The target is the retrovirus-related Pol polyprotein from transposon TNT 1-94 of Pentapetalae, possibly a single domain of it.

Target sequence: MRQKHQGSTKVKRAQLQALRREFELLTMKEGEKVDIFLGRALSMVNKMKSNGENMEQSMVVSKILRSLTSKYNYIVCSIEESNDLSSLTLDELHGSLLVHEQRMQEQSVEEQVLKISQDESLGQGRG

Starting nanobody sequence: QVQLQESGGGLVQAGGSLRLSCAASGSTSNIHMMGWYRQAPGKEREFVAGISRSGRALYADSVKGRFTISRDNAKNTVYLQMNSLKPEDTAVYYCAVRLRRSSSAGLISAEGYNYWGQGTQVTVSS

Structure prediction before any mutation:
Amino acid sequence: MRQKHQGSTKVKRAQLQALRREFELLTMKEGEKVDIFLGRALSMVNKMKSNGENMEQSMVVSKILRSLTSKYNYIVCSIEESNDLSSLTLDELHGSLLVHEQRMQEQSVEEQVLKISQDESLGQGRG
Amino acid sequence: QVQLQESGGGLVQAGGSLRLSCAASGSTSNIHMMGWYRQAPGKEREFVAGISRSGRALYADSVKGRFTISRDNAKNTVYLQMNSLKPEDTAVYYCAVRLRRSSSAGLISAEGYNYWGQGTQVTVSS
Repeated sequence: MRQKHQGSTKVKRAQLQALRREFELLTMKEGEKVDIFLGRALSMVNKMKSNGENMEQSMVVSKILRSLTSKYNYIVCSIEESNDLSSLTLDELHGSLLVHEQRMQEQSVEEQVLKISQDESLGQGRG
Repeated sequence: QVQLQESGGGLVQAGGSLRLSCAASGSTSNIHMMGWYRQAPGKEREFVAGISRSGRALYADSVKGRFTISRDNAKNTVYLQMNSLKPEDTAVYYCAVRLRRSSSAGLISAEGYNYWGQGTQVTVSS
């Protein structure tokens, strides 16, 4: 009984330490979509909670913000300016990141269209 | 009530480097973004680079890979390391700061920046 209980506690502690290291190393990969990255992050958080970790939402929010690739610099700066990070929820963060991801894709398309239109306009308007 | 003091401008040959500094003083606790704009003769002021209190940097496409912005929060000072300078980089460089929750304008829009320095001339000779 005691040996089995102590062994179970030791196993959970070792598993938690491994998960903490993995979580510390977690970063968004180049080209990774927000949904995929947040899914990976939250999967690790859930495993850590199952092993006894008490993870405050603010710690998870902060980790996600630090782990986003440089493509998200603009939205990270915006979130940091506009919010009290101690009270920002994961759902709010997720929503803001998704909106920004969509805007980056829309802006890339608009920039491609604008460059084509600008070139045509400059050629036609330079009479 | 923020005052900005720029330094580090000057004349340099193409391919050379300069390091600009800008120290903020006064009511600095609410400063979030610190950055640099530049204005060449006959052109509008344009965003060069900005950096948040947490160290996240934004760059104009024309300077990515050549310029590095950095920040010392303890000194309320922002730096712009300018490498591989080109004649097209010739301009007056203005330091600017943006306060938390002070504007709905985009982070690279000049109208969202609350305080501006006097400017420092950078001249890159060919």

All structures and effects on binding described here are computed estimates, not laboratory measurements.

The first variant is S52V/R56L/R100Y, numbered sequentially along the nanobody. In the starting design, our initial incumbent, CDR2 residue Ser52 hydrogen-bonds to target Glu80, and CDR3 residue Arg100 to the backbone of target Asn83. Arg56 in CDR2 bonds to the target backbone at Leu65, Leu68 and Thr69, bonds to Asn73, and rests against Asn73 and Val76. With the incumbent as the baseline, these substitutions sharply lower predicted affinity, and no reliable binding pose emerges. Lost hydrogen bonds are a plausible cause, though no single substitution can be blamed.

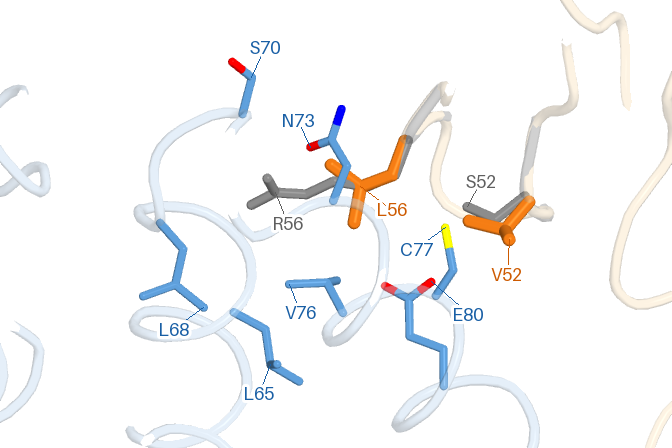
R56L and S52V overlaid on the incumbent's pose near target Leu65, Asn73 and Glu80, with old side chains gray, new ones orange and target residues blue. These views use one predicted model apiece and draw its polar contacts as dashes; only those that persist from model to model count as bonds in the text.

R98E reverses the charge of a CDR3 arginine that lies against target Glu81 and forms a salt bridge with it. This variant probably binds far less strongly. It cannot be placed with confidence, presumably because attraction to Glu81 has become repulsion.

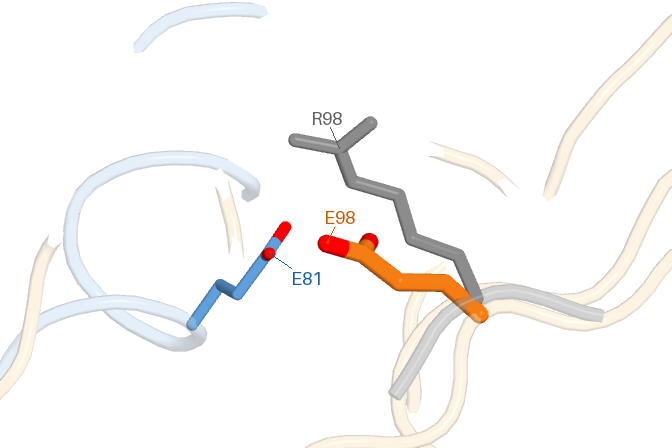
R98E overlaid on the incumbent's pose beside target Glu81.

S52K/R101Q/L107V replaces the serine bonded to target Glu80 and a CDR3 arginine that grazes target Glu81 and Ser82. It also shortens binder Leu107, which sits against target Tyr74, Cys77 and Ser78 and bonds to Tyr74 through its backbone. When modeled, the combination appears to impair binding severely. The pose is uncertain; lysine may be too long for position 52, but its effect is not isolated.

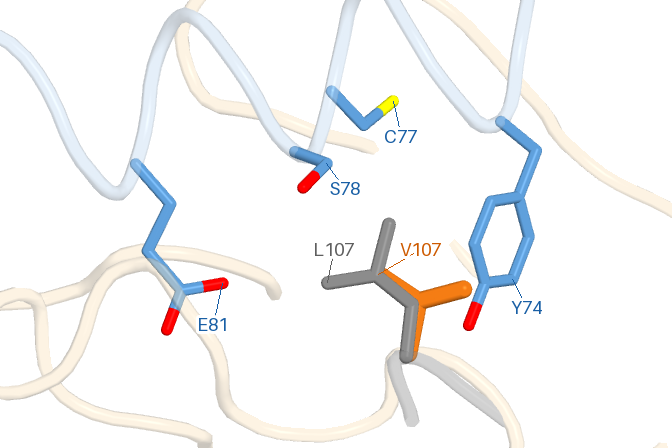
L107V overlaid on the incumbent's pose near target Tyr74, Cys77 and Ser78.

L58I moves the branch point of a CDR2 side chain that touches target Asn73 and Tyr74. The predicted strength of binding persists at about the same level, so the incumbent stays. Ile58 contacts target Tyr74 and Cys77, apparently an even trade between hydrophobic residues of equal size.

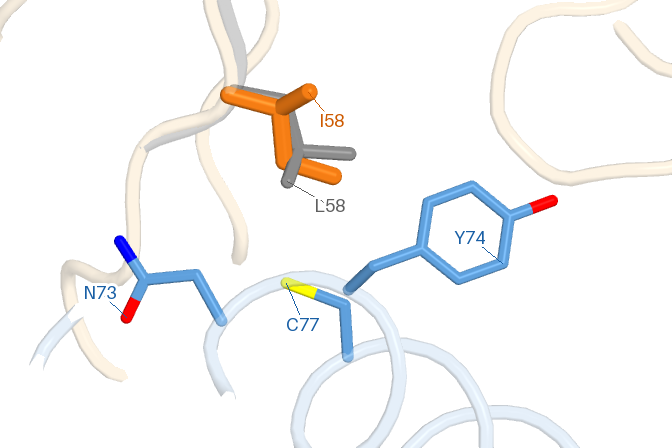
L58I near target Asn73, Tyr74 and Cys77, with the old binder overlaid on the new pose.

S52R puts a long, positive side chain in place of the hydroxyl bonded to target Glu80. Relative to the incumbent, it greatly lowers computed affinity and yields no dependable pose. Arginine could in principle pair with glutamate, but a complementary charge helps only if it fits, and space here seems limited.

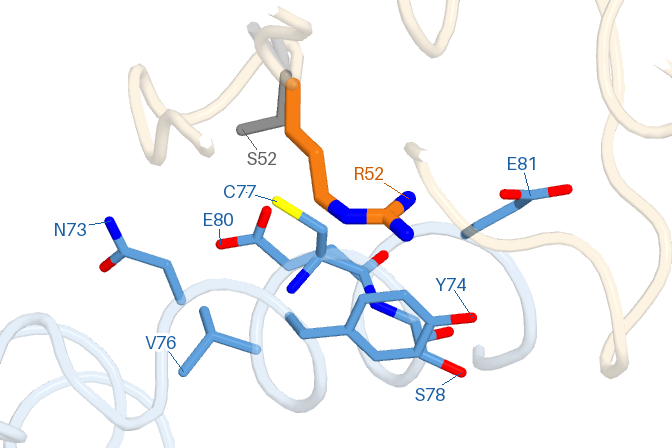
S52R overlaid on the incumbent's pose near target Val76, Cys77 and Glu80.

R56Q/G106S/L107A changes the arginine that bonds to the target backbone and Asn73, a glycine that skims target Tyr74, and the leucine covering target Tyr74, Cys77 and Ser78. The variant probably binds much less strongly, and its placement is unresolved. Glutamine lacks arginine's reach and alanine offers little hydrophobic surface, so both CDR2 and CDR3 may lose their hold.

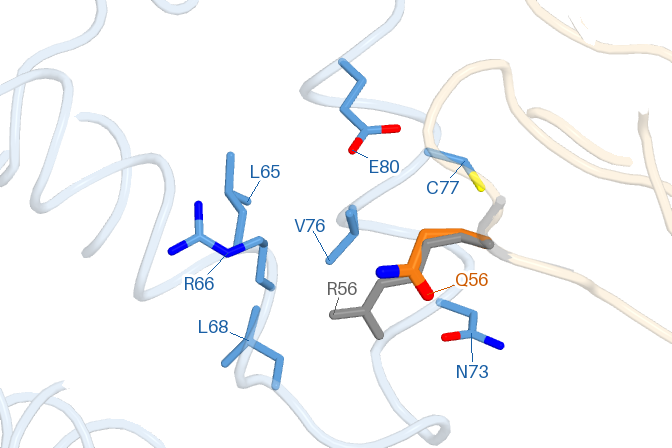
R56Q overlaid on the incumbent's pose near target Leu65, Leu68 and Asn73.

S52D/L99F/I108T alters the serine partner of target Glu80, along with CDR3 residues Leu99 and Ile108, which lightly touch target Glu81 and Tyr74, respectively. As modeled, this set appears to impair binding heavily, leaving no trustworthy contacts to inspect. Aspartate would bring extra bulk and a like charge next to Glu80, although the other substitutions may contribute.

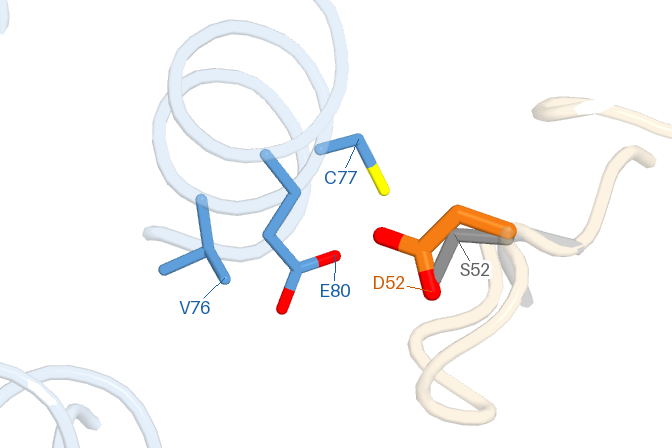
S52D overlaid on the incumbent's pose near target Val76, Cys77 and Glu80.

R56L/L58P/S103I replaces the arginine that grips the target backbone, the leucine against target Asn73 and Tyr74, and a CDR3 serine that scarcely reaches target Glu81. The expected strength of binding shrinks drastically, with no settled pose. A leucine side chain cannot make arginine's hydrogen bonds, and proline may distort the binder's backbone; either could account for the loss.

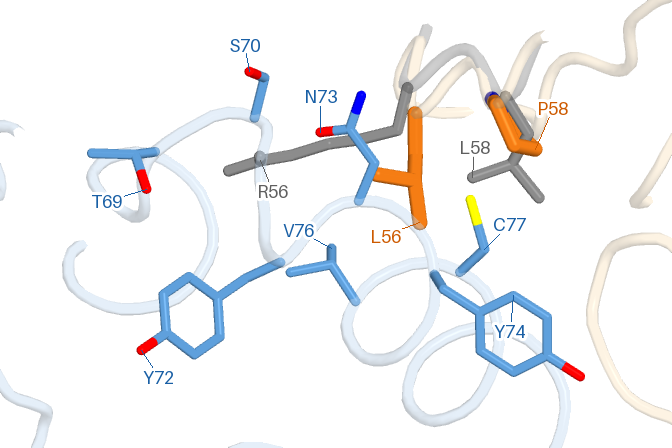
R56L and L58P overlaid on the incumbent's pose near target Thr69, Asn73 and Tyr74.

S54F/R100E/L107V removes a CDR2 hydroxyl bonded to target Glu80, reverses the charge of the arginine bonded to target Asn83, and trims the leucine on target Tyr74, Cys77 and Ser78. Together they keep predicted affinity near the incumbent's baseline and are not adopted. Phe54 lies against target Glu80 and Leu85, Glu100 only brushes Glu81, and Val107 retains leucine's contacts. Binder Leu58 and Ile108 gain packing against target Cys77 and Tyr74, respectively, so new packing may offset lost hydrogen bonds. Since Val107 is tolerated here, the loss with S52K/R101Q/L107V more likely comes from its other substitutions.

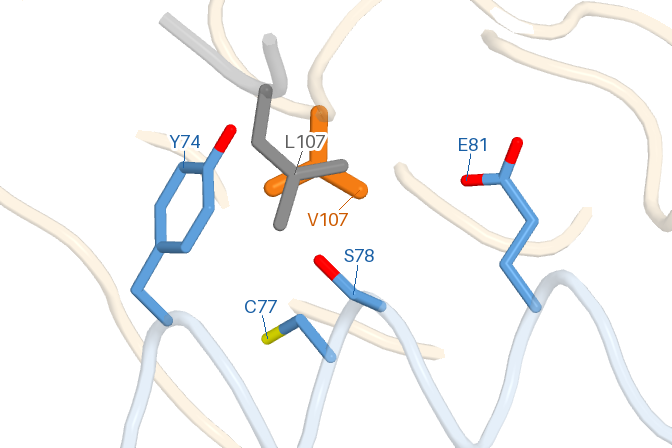
L107V with target Tyr74, Cys77, Ser78 and Glu81.

H32L replaces a CDR1 histidine that bonds to the backbone of target Cys77 and leans on Glu80 and Glu81. This variant probably binds about as strongly as the incumbent, which is retained. Leu32 keeps only the contact with Glu81, suggesting that the histidine's hydrogen bond is dispensable.

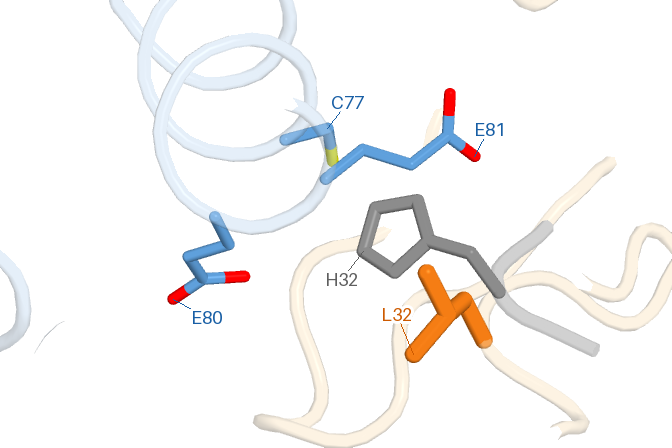
H32L with target Cys77, Glu80 and Glu81.

A57S adds a hydroxyl to a CDR2 residue whose backbone bonds to target Asn73. The modeled substitution appears to enhance binding, and this variant becomes the incumbent. Ser57 makes the same backbone bond and nothing new, so the contacts do not explain the gain.

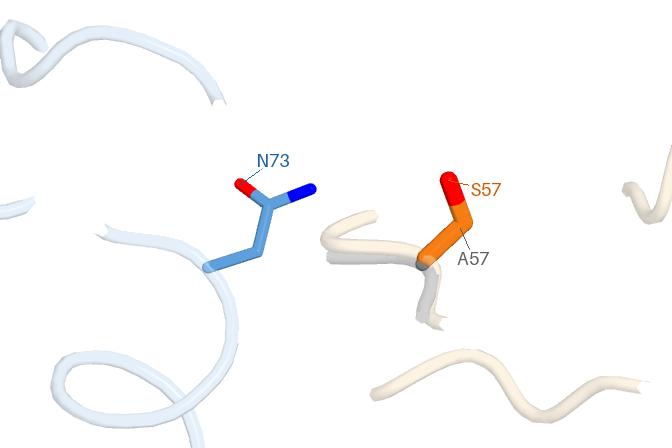
A57S beside target Asn73.

L58I/I108T/Y113W is built on top of A57S. Binder Leu58 rests on target Asn73 and Tyr74, Ile108 grazes Tyr74, and Tyr113 in CDR3 has no consistent target contact. The predicted strength of binding grows, and all three substitutions pass into the new incumbent. Each new residue has much the same contacts as its predecessor, while binder His32 loses its bond to target Cys77. The gain has no evident source at the interface. L58I alone is neutral in the starting design, so the other substitutions or the combination may matter.

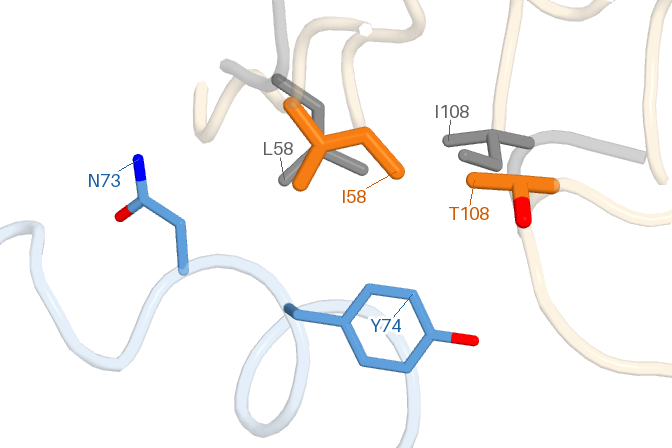
L58I and I108T with target Asn73 and Tyr74.

S52T adds a methyl group to Ser52, which in this incumbent makes only glancing contact with target Cys77 and Glu80. Against that baseline, it lowers predicted affinity steeply. Thr52 presses against Cys77, and binder His32 regains its bond to that residue's backbone, a reminder that added contacts need not mean a better design. Even one extra branch may crowd this site, consistent with the losses in every variant that enlarges Ser52.

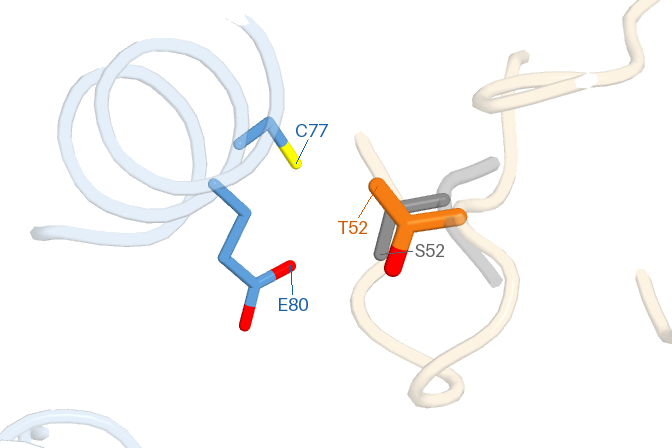
S52T with target Cys77 and Glu80.

L107W puts an indole ring in place of the leucine that meets target Tyr74, Cys77 and Ser78. The variant probably binds far less strongly and has no convincing pose. Tryptophan is likely too bulky to sit against this helix while the binder's backbone stays bonded to Tyr74.

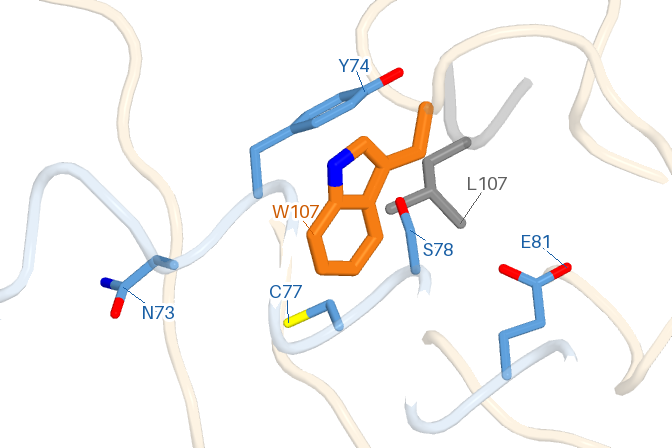
L107W with target Tyr74, Cys77 and Ser78.

I58V removes one carbon from the side chain lying against target Asn73 and Tyr74. In the model, it appears to impair binding, so Ile58 stays. Val58 touches the same residues, while binder Ser52 gains a bond to target Glu80 and Arg56 a bond to the backbone of target Arg66. The smaller side chain may fill the space less well, at a cost those bonds do not repay.

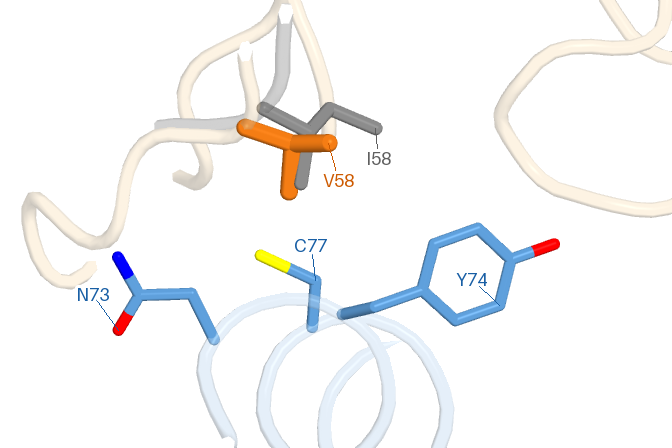
I58V with target Asn73, Tyr74 and Cys77.

S52K/R56G/L107F lengthens the residue close to target Cys77 and Glu80, deletes the arginine side chain bonded to the target backbone, and makes the leucine on target Tyr74 aromatic. The computed strength of binding shrinks greatly, and no clear pose is found. Crowding at positions 52 and 107 and lost hydrogen bonds at 56 are all plausible causes.

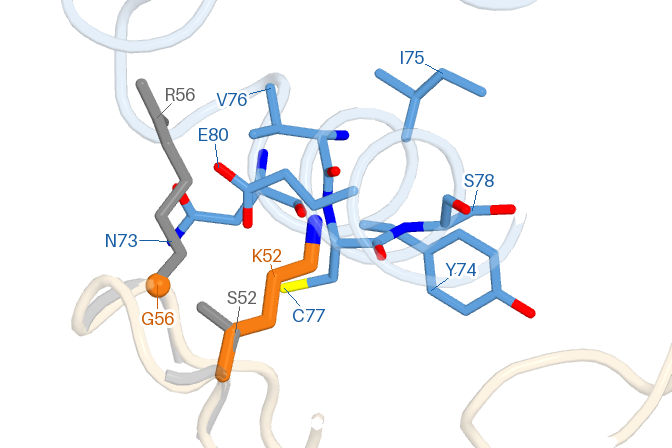
R56G and S52K overlaid on the incumbent's pose near target Asn73, Val76, Cys77 and Glu80.

The best design overall is A57S/L58I/I108T/Y113W. It is predicted to bind far better than the starting nanobody, with moderate confidence in the modeled interface.

Final sequence: QVQLQESGGGLVQAGGSLRLSCAASGSTSNIHMMGWYRQAPGKEREFVAGISRSGRSIYADSVKGRFTISRDNAKNTVYLQMNSLKPEDTAVYYCAVRLRRSSSAGLTSAEGWNYWGQGTQVTVSS

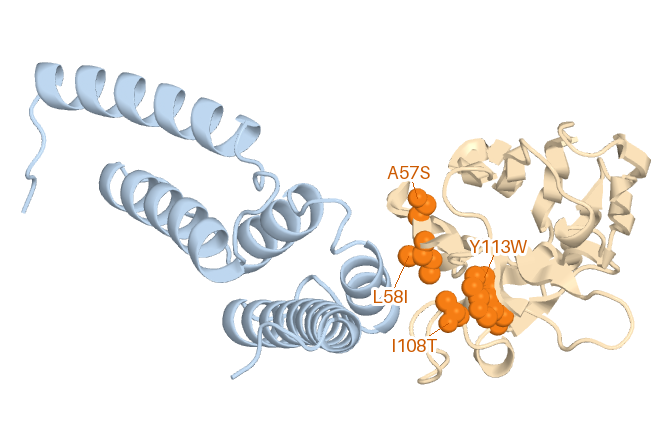
The final complex, with the target pale blue, the binder pale orange and the substituted side chains as orange spheres.

The predictions favor a binder that covers the target helix from Asn73 to Ser82 with aliphatic packing flanked by polar anchors. At one end, binder Arg56 bonds to Asn73 and the nearby target backbone, and Ser57, preferred over alanine, bonds to Asn73 through its own backbone. At the other, binder Arg98 pairs with Glu81, while Arg101 makes a backbone-to-backbone bond with Glu81 and rests on Ser82. Between them, binder Met33 meets Cys77, and positions 58 and 107 favor medium aliphatic side chains against Tyr74, here isoleucine and leucine. Binder His32, Ser54 and Arg100 appear more tolerant of change.

The predictions argue for keeping a small serine at 52 and avoiding a negative charge at 98, tryptophan at 107 and valine at 58. They also discourage replacing Arg56, although that evidence comes only from combined substitutions.